# Reviewing a nanobody against a bacterial VapC toxin

An arginine, with its long aliphatic stem and charged tip, stands at one side of this site on a bacterial VapC family toxin from a type II toxin-antitoxin system. Nearby lie hydrophobic helix residues, glutamates and a short loop carrying two asparagines. All structures here were computed, and every change in binding reflects a model's assessment of the predicted interface, not a measurement.

Target sequence: MNYLIDTDVLIDWLRGKKTVLRFFQETKGVLYYSSITRKELLVGCNNISEKERILNLLRTMRIVRVDPVIALKASEFLNKYPNNPLYKSDSLIAATACVKKCFL

Starting nanobody: EVQLLESGGGLVQAGDSLRLSCAASGRTDSIYAMGWFRQAPGKEREFVAAISLIFGTTYYADSVKGRFTISRDNAKNTVYLQMNSLKPEDTAIYYCAAIRGYGDYKVNIPSDYNYWGQGTQVTVSS

Co-folded model of the target and the binder:
Amino acid sequence: MNYLIDTDVLIDWLRGKKTVLRFFQETKGVLYYSSITRKELLVGCNNISEKERILNLLRTMRIVRVDPVIALKASEFLNKYPNNPLYKSDSLIAATACVKKCFL
Amino acid sequence: EVQLLESGGGLVQAGDSLRLSCAASGRTDSIYAMGWFRQAPGKEREFVAAISLIFGTTYYADSVKGRFTISRDNAKNTVYLQMNSLKPEDTAIYYCAAIRGYGDYKVNIPSDYNYWGQGTQVTVSS
């Protein structure tokens, strides 16, 4: 089973949350992250050691880039739910999961 | 809401040690960094030390490196500042502060901190 791992889950992993640690230890499928998630994680680093720790974590996973299919799907989400407080990044992550048929 | 409560301040002599505590309560799962700032009379609030609750990394102002140590106790949601070899120049109100949420923040910039304690007085006599 393939999973698209979002930013909050990776932050919880770094914090040592037990449920998240168990999930990563027990998961048998392929783990993906969006290029958006990489940017979000790196922005919150205050030194090179923290950046290296993020990059080392992400090396164990596969990256998914936003492509024209995903961008179109994100636009469909924003149009379909115009009153939803969904931020632009959130719609791209949801579209990525939809297009790649990954669980969030 | 997050509430921060400092303790451990007092009057000591130069060369003495003190340990400050900051207990966080409320929605503490949203706190991603905690730090200490201090303000002497007539001066701007200045950075002392910080710890990332995500990475565990510690940060210190140059003026306190080697004398002060920041640490945490995750079981109690408490951060400590061990202050050794205190000098009269360390006299100030010490404030605990916390950053909510993950994002583009700098641990040494006071305006990036969302929550502040009421402060505890540290007085170092010569």
């Amino acid at each position: 089973m393939n999973y698209l791992i979002d930013t909050d889950v990776l932050i919880d992993w770094l914090r040592g949350k037990k449920t998240v640690l168990r999930f990563f230890q027990e998961t048998k499928g392929v783990l993906y992250y969006s290029s958006i998630t990489r940017k979000e994680l790196l922005v919150g680093c205050n030194n090179i050691s923290e950046k290296e720790r993020i990059l080392n974590l992400l090396r164990t996973m596969r990256i998914v880039r936003v492509d024209p299919v995903i961008a179109l799907k994100a636009s469909e989400f924003l149009n379909k739910y115009p009153n939803n407080p969904l931020y632009k990044s959130d719609s791209l992550i949801a579209a990525t999961a939809c297009v790649k048929k990954c669980f969030l | 809401e997050v509430q921060l409560l400092e303790s451990g301040g007092g009057l000591v002599q130069a060369g003495d040690s003190l340990r400050l505590s900051c207990a966080a309560s409320g929605r503490t799962d949203s706190i991603y960094a905690m730090g200490w700032f201090r303000q002497a009379p007539g001066k701007e609030r200045e950075f002392v030390a910080a710890i990332s609750l995500i990475f565990g990394t510690t940060y210190y102002a140059d003026s306190v490196k080697g004398r002060f140590t920041i640490s945490r106790d995750n079981a109690k949601n408490t951060v400590y500042l061990q202050m050794n070899s205190l000098k009269p120049e360390d006299t100030a109100i010490y404030y605990c502060a916390a950053i909510r949420g993950y994002g583009d923040y700098k641990v040494n910039i006071p305006s990036d901190y969302n929550y502040w304690g009421q402060g505890t007085q540290v007085t170092v006599s010569s």

Residues are numbered sequentially along each chain, not by an antibody scheme. At the start, the binder's CDR1 gathered around target Arg15, CDR2 reached from Leu14 to Glu50, and CDR3 lay against Ile11 and the stretch from Leu41 to Asn46. Each trial changed the binder and was compared with the reference, the best design up to that point.

## 1. Y32Q, Y105N and V107T

Predicted affinity was far lower with these three swaps. Binder Tyr32 had rested against target Ile11 and Arg15, while binder Tyr105 and Val107 hydrogen-bonded to target Asn46 through their backbones. The variant could not be placed reliably. Trading rings and a hydrophobic branch for polar groups may have removed too much packing, but no single swap could be blamed.

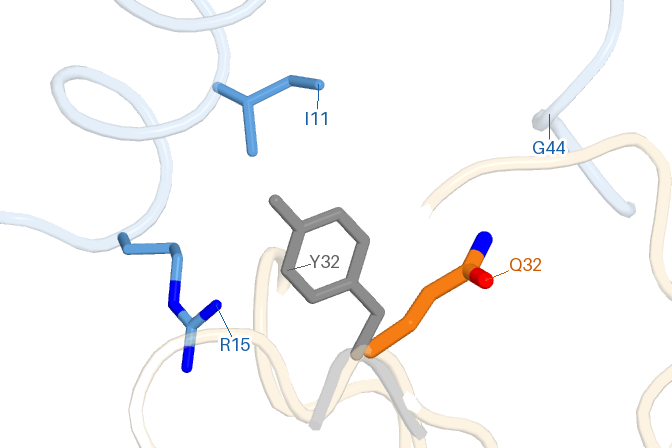
Y32Q laid onto the earlier pose near target Ile11, Arg15 and Gly44, with the old side chain gray, the new one orange and target residues blue. Here and below, any dashes link polar atoms that lie close in one sampled model; the text goes by what most predictions agree on, which may be fewer bonds.

## 2. D104F, Y105S and V107F

This CDR3 variant was expected to be a weaker binder. Phe104 only grazed target Val43, where the aspartate had packed. Ser105 kept its backbone hydrogen bond to target Asn46, whereas Phe107 retained packing there but lost the bond. Binder Tyr32 also left target Ile11 and Arg15 and bonded to the Gly44 backbone, suggesting that the changes disturbed a neighboring loop.

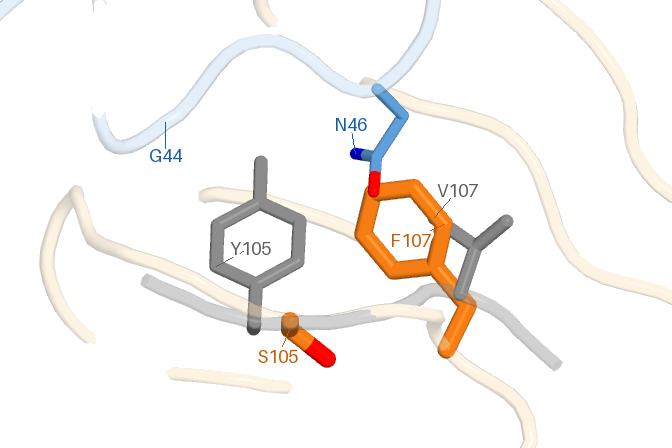
Y105S and V107F with target Gly44 and Asn46.

## 3. Y59H

The Y59H variant ranked far worse. In CDR2, Tyr59 had lain against target Asn46 and hydrogen-bonded to Asn47 and Glu50. With histidine, no dependable binding pose emerged. The shorter side chain may have been unable to maintain that polar network in this design.

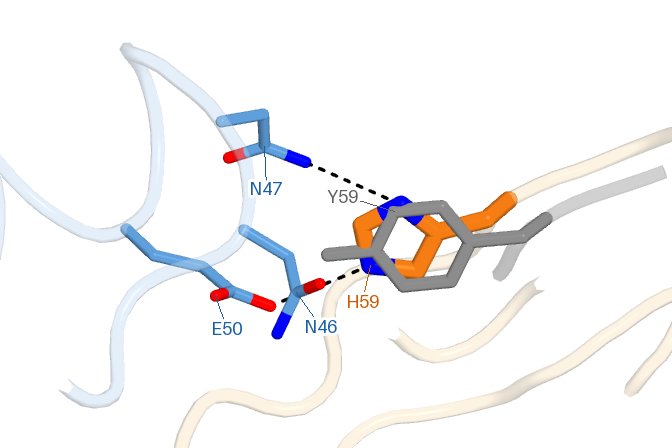
Y59H with target Asn46, Asn47 and Glu50.

## 4. G101R and N114D

Together, G101R and N114D left predicted affinity essentially unchanged. Neither CDR3 position touched the target consistently before or after, which probably explains why the added charges mattered so little.

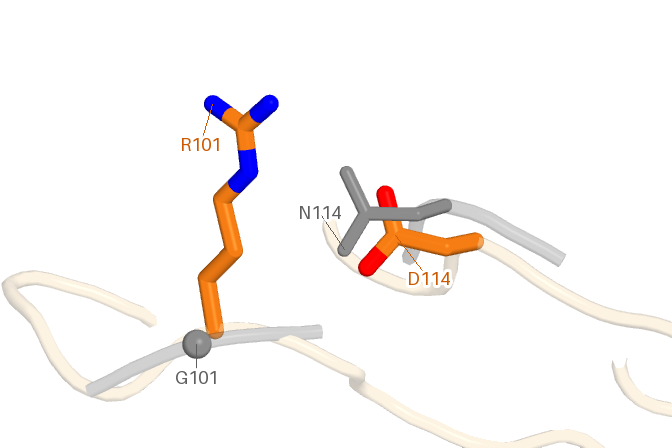
G101R and N114D, with no target residue close enough to be drawn.

## 5. I54P and F55L

These adjacent CDR2 swaps were expected to reduce affinity sharply. Binder Ile54 had covered target Leu14 and Arg15. Binder Phe55 had nestled among target Leu14, Cys45, Glu50 and Ile54, with a backbone hydrogen bond to Arg53. The variant had no convincing pose. Proline restricts the backbone and leucine lacks the ring's broad face, so either could have unseated the loop.

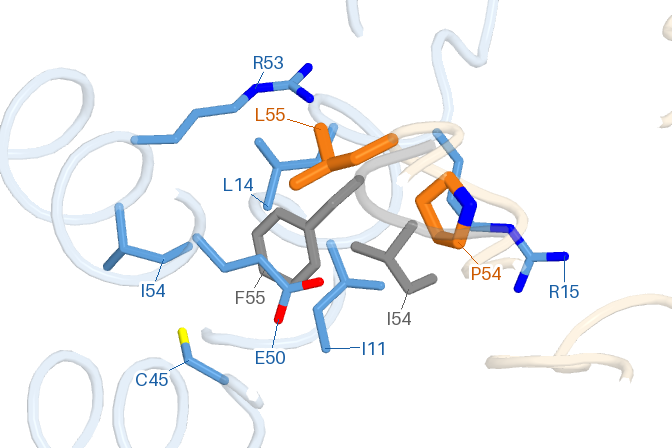
I54P and F55L laid onto the earlier pose among target Ile11, Leu14, Arg15, Cys45, Glu50, Arg53 and Ile54.

## 6. G103L

With G103L, the design ranked about level with the reference. The CDR3 glycine had only brushed target Val43 and Gly44, whereas leucine reached Ile11. However, binder Tyr102 lost its hold on that same isoleucine, and binder Tyr32 and Ile54 stopped packing against target Arg15. The new contact apparently came at the expense of existing ones.

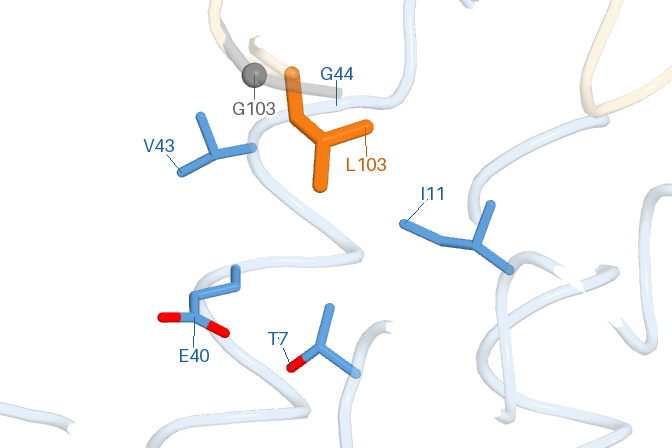
G103L with target Thr7, Ile11, Glu40, Val43 and Gly44.

## 7. Y32F and Y59F

The variant carrying Y32F and Y59F was expected to be a much weaker binder. Both swaps kept the ring and removed a hydroxyl, yet the model found no trustworthy pose. Binder Tyr32 had provided packing against target Ile11 and Arg15, while Tyr59 had hydrogen-bonded to target Asn47 and Glu50. Losing that polar group at 59 is the likelier cause, though it was not tested alone.

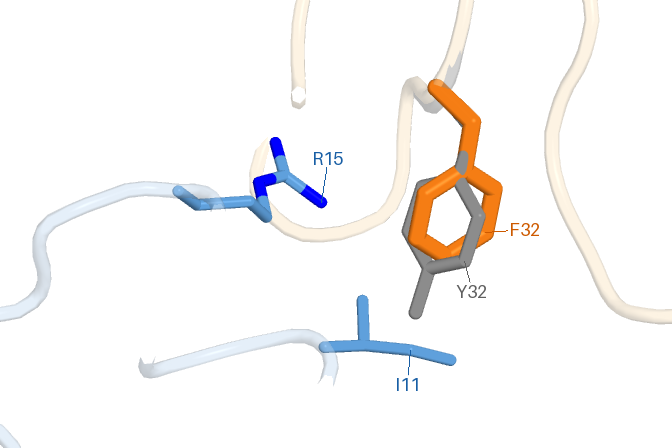
Y32F laid onto the earlier pose beside target Ile11 and Arg15.

## 8. T57G, K106I and V107W

This combination ranked far below the reference. Binder Thr57 had both packed against and hydrogen-bonded to target Glu50. Binder Lys106 had skimmed target Asn46, and Val107 had sat against it. No reliable pose remained. Glycine removed the hydroxyl facing the glutamate, and tryptophan may have crowded the asparagine, but these effects could not be separated.

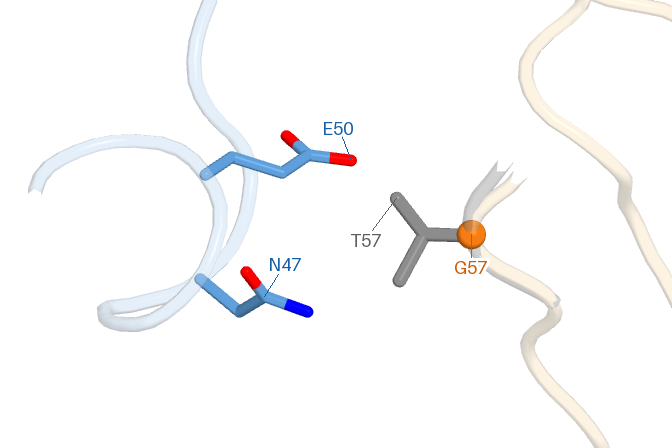
T57G laid onto the earlier pose near target Asn47 and Glu50.

## 9. I54V

Predicted affinity was higher with I54V. In CDR2, isoleucine had touched target Leu14 and Arg15, while valine kept only the Leu14 contact. The contacts do not explain the gain, although a hydrophobic side chain one carbon smaller might have let the loop settle more easily. This design became the reference.

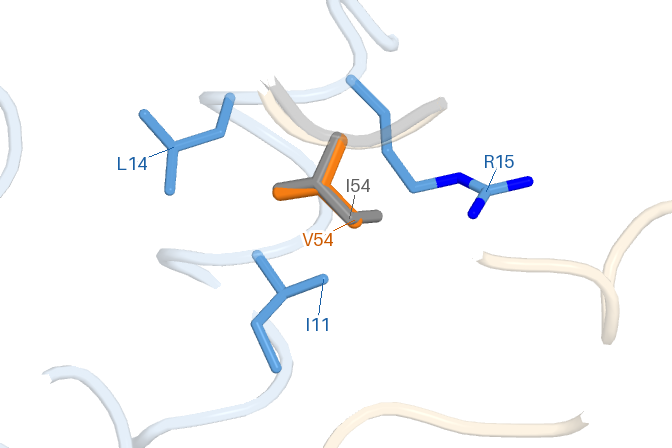
I54V with target Ile11, Leu14 and Arg15.

## 10. V54I, Y105N and K106G

These swaps were expected to reduce affinity greatly. Binder Val54 had rested on target Leu14, and binder Tyr105 and Lys106 had bordered target Asn46, the former through a backbone hydrogen bond. The variant's placement was uncertain. Since isoleucine at 54 had supported a pose in the starting design, suspicion falls mainly on the CDR3 pair, which may have loosened the backbone beside Asn46.

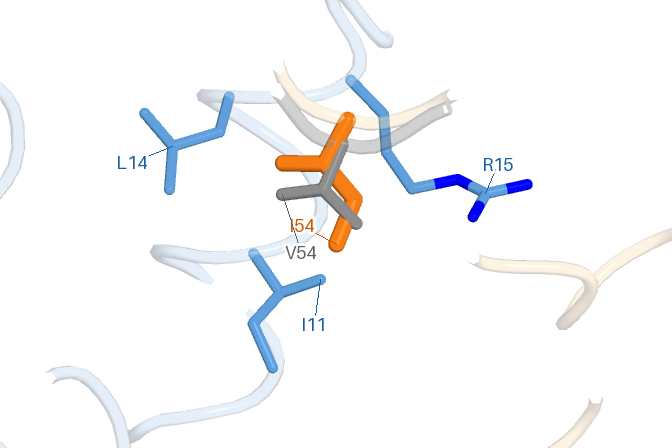
V54I laid onto the earlier pose near target Ile11, Leu14 and Arg15.

## 11. F55Y, Y102R and K106Y

Predicted affinity fell steeply with this trio, and no credible pose was found. Binder Phe55 had occupied the patch around target Leu14 and Cys45, where an added hydroxyl might fit poorly. Binder Tyr102 had covered target Ile11, Leu41 and Gly44, an uncharged surface that seems ill suited to arginine. Lys106 had made little contact, but its swap could not be cleared either.

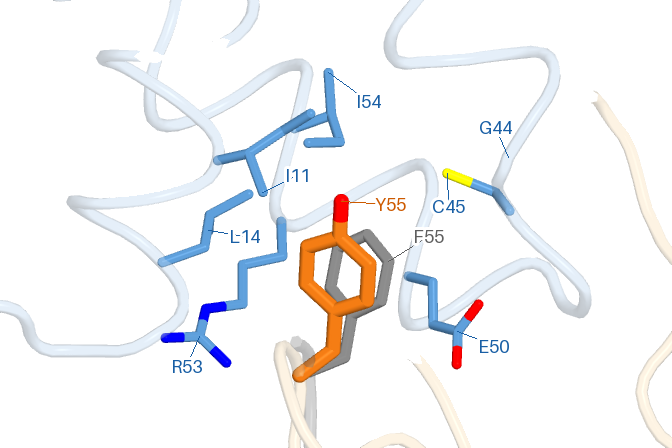
F55Y laid onto the earlier pose among target Ile11, Leu14, Gly44, Cys45, Glu50, Arg53 and Ile54.

## 12. G56Y, Y102W and Y105K

The design with these three swaps was expected to be a stronger binder. In CDR2, Tyr56 hydrogen-bonded to the backbone of target Arg15, where glycine had made no lasting contact. In CDR3, Trp102 kept the packing on target Ile11, Leu41 and Gly44, while its hydrogen bond moved from the Leu41 backbone to that of Glu40. Lys105 preserved the backbone bond to target Asn46.

Binder Val54 and Phe55 also gained packing against target Arg15 and Arg53, respectively. Both new rings plausibly helped, since each offers a broad surface and a hydrogen-bond donor, but neither was tested alone. All three swaps were carried forward.

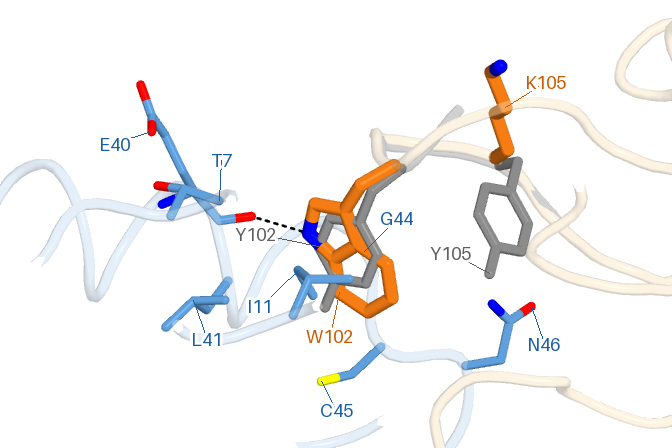
Y102W and Y105K with target Thr7, Ile11, Glu40, Leu41, Gly44, Cys45 and Asn46.

## 13. Y59H and N108Y

This pair was expected to enhance affinity. His59 kept the tyrosine's packing on target Asn46 and its hydrogen bond to Glu50, giving up contact with Asn47. In CDR3, Tyr108 lightly touched target Asn46, which the asparagine had not steadily reached. Binder Lys106 gained a bond to the backbone of target Val43, as Lys105 lost its bond to Asn46.

Y59H alone had fared badly in trial 3, so its effect apparently depended on Tyr108, the swaps already adopted, or both. The pair entered the reference.

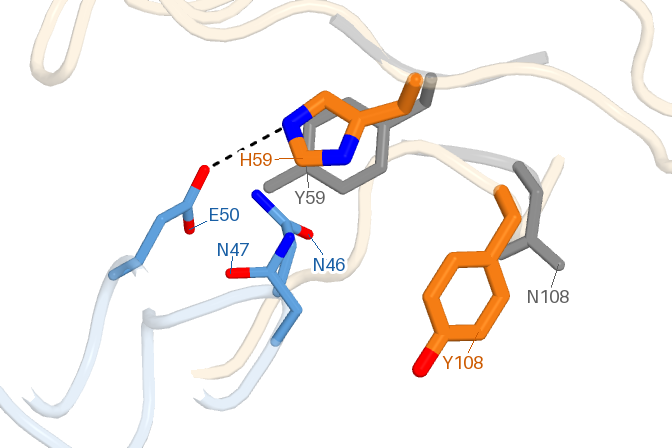
Y59H and N108Y with target Asn46, Asn47 and Glu50.

## 14. D29S and T57S

There was no appreciable change in predicted affinity with D29S and T57S. In CDR1, Ser29 bonded to target Arg15 through its backbone, as the aspartate had. In CDR2, Ser57 kept the hydrogen bond to target Glu50, suggesting that threonine's hydroxyl mattered more than its methyl. The reference stayed as it was.

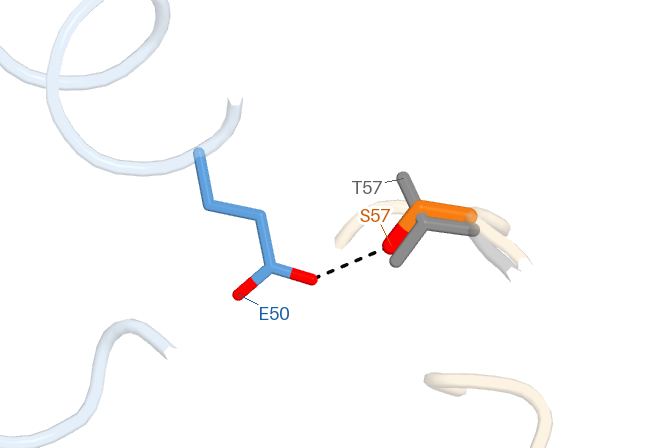
T57S with target Glu50.

## 15. G103L

On the current reference, G103L ranked worse. Where glycine had grazed target Val43 and Gly44, leucine now pressed against Glu40, and binder Asp104 lost its packing on Val43. As in trial 6, added bulk displaced other contacts. Here it sat beside the larger Trp102 and met an acidic residue, which may explain the higher cost.

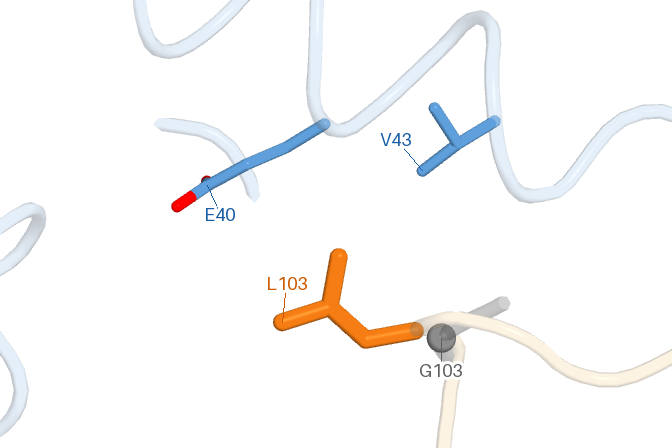
G103L with target Glu40 and Val43.

## 16. T57S and H59Y

Predicted affinity was lower after these two swaps. Both binder positions still hydrogen-bonded to target Glu50, Tyr59 still packed on Asn46, and binder Trp102 even gained a bond to the backbone of target Leu41. The contacts therefore offer no clear explanation. Because T57S was tolerated alongside D29S in trial 14, the result hints that this design preferred histidine at 59.

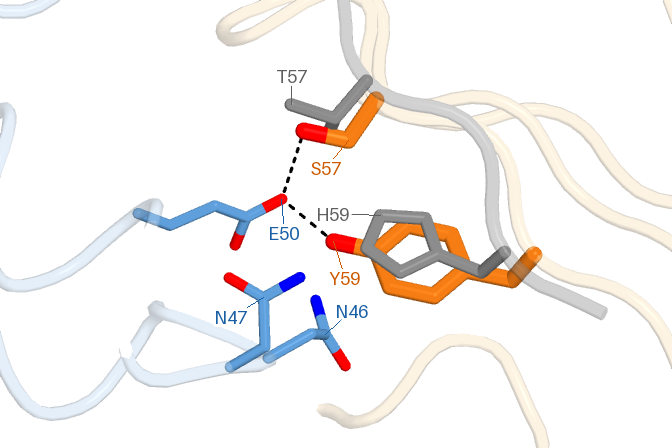
H59Y and T57S with target Asn46, Asn47 and Glu50.

## 17. S52H and H59G

S52H with H59G was expected to make a far weaker binder. Gly59 lost the histidine's contacts with target Asn46 and Glu50. His52, replacing a CDR2 serine that had brushed Glu50, made only glancing contacts. Hydrogen bonds from binder Ile31 to target Arg15 and from binder Lys106 to target Val43 also disappeared, as did the packing of Phe55 on target Leu14. The whole interface seems to have loosened.

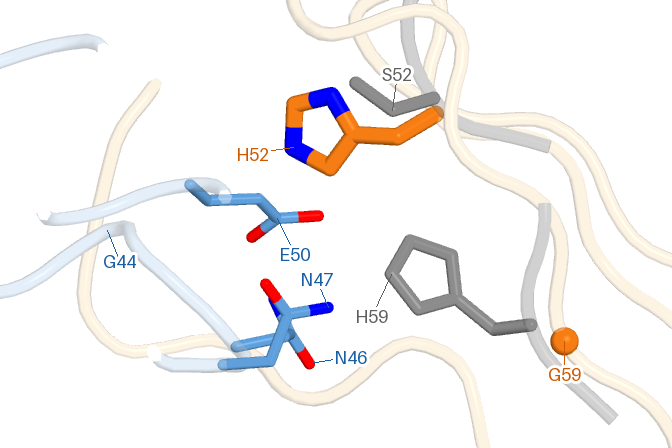
H59G and S52H with target Gly44, Asn46, Asn47 and Glu50.

## 18. S52G, L53V and H59Y

These three CDR2 swaps ranked much worse. Tyr59 maintained the contacts with target Asn46 and Glu50, but Gly52 lost touch with the target and Val53 lacked the leucine's backbone bond to Arg15. Binder Val54 and Tyr56 no longer packed on that arginine, and Phe55 left target Cys45. Binder Trp102 gained contacts with target Leu41 and Cys45, apparently too little to offset a shifted CDR2.

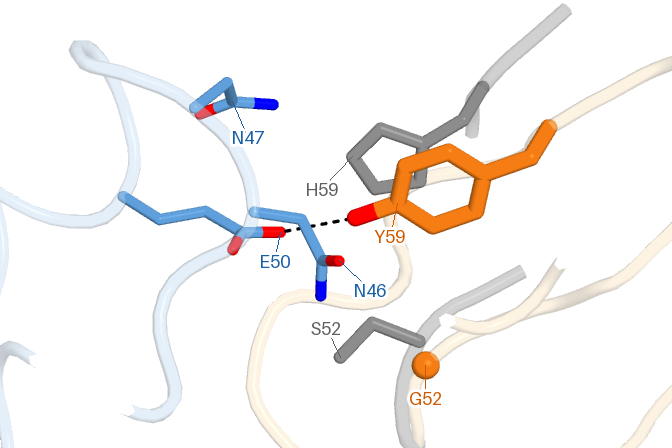
H59Y and S52G with target Asn46, Asn47 and Glu50.

## 19. L53F and H59Q

The L53F and H59Q swaps were expected to reduce affinity. Phe53 lost the backbone bond to target Arg15, and Gln59 merely brushed Asn46 without bonding to Glu50. Binder Tyr56 also stopped packing on Arg15, and Lys106 lost its bond to target Val43. A polar group at 59 did not by itself secure the glutamate, perhaps because a ring positions the donor more firmly.

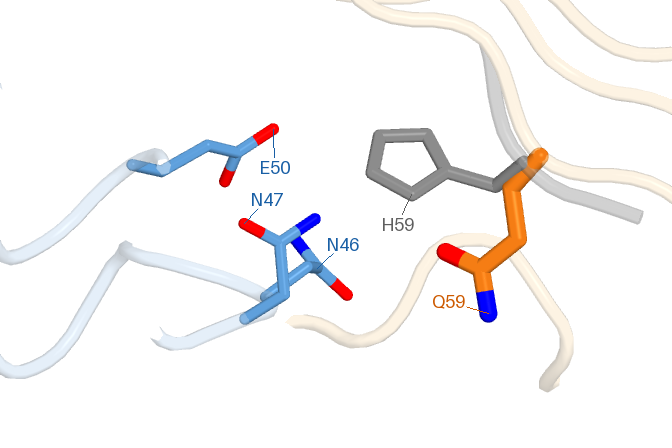
H59Q with target Asn46, Asn47 and Glu50.

## What this target wants from a binder

The best design came from trial 13 and carried I54V, G56Y, Y59H, Y102W, Y105K and N108Y. It ranked far better than the start, with a confidently modelled interface.

Final nanobody: EVQLLESGGGLVQAGDSLRLSCAASGRTDSIYAMGWFRQAPGKEREFVAAISLVFYTTHYADSVKGRFTISRDNAKNTVYLQMNSLKPEDTAIYYCAAIRGWGDKKVYIPSDYNYWGQGTQVTVSS

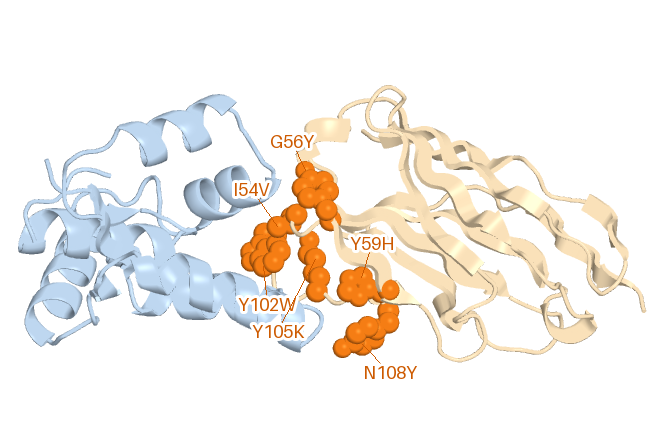
The whole final complex, with the target pale blue, the binder pale orange and side chains that differ from the start as orange spheres.

The predictions favor surrounding target Arg15 with backbone hydrogen bonds from binder positions 29, 31 and 53, and with packing from Tyr32, Val54 and Tyr56. They also favor two aromatic anchors on the binder: Phe55 against the patch around target Leu14 and Cys45, and Trp102 over target Ile11, Leu41 and Gly44.

Target Glu50 was best served by a small hydroxyl side chain at binder 57 and a hydrogen-bonding ring at 59, with histidine preferred in the final setting alongside Tyr108. In CDR3, the favored arrangement put a compact Val107 against target Asn46, and Asp104 and Lys106 against target Val43.

The predictions argue against bulk at binder 103, which displaced contacts both times it was tried. They also discourage removing the polar groups facing target Glu50, replacing binder Leu53, enlarging Val107, or putting proline at 54 or a charge at 102. Those latter cautions rest on combined swaps and are less certain for any single position.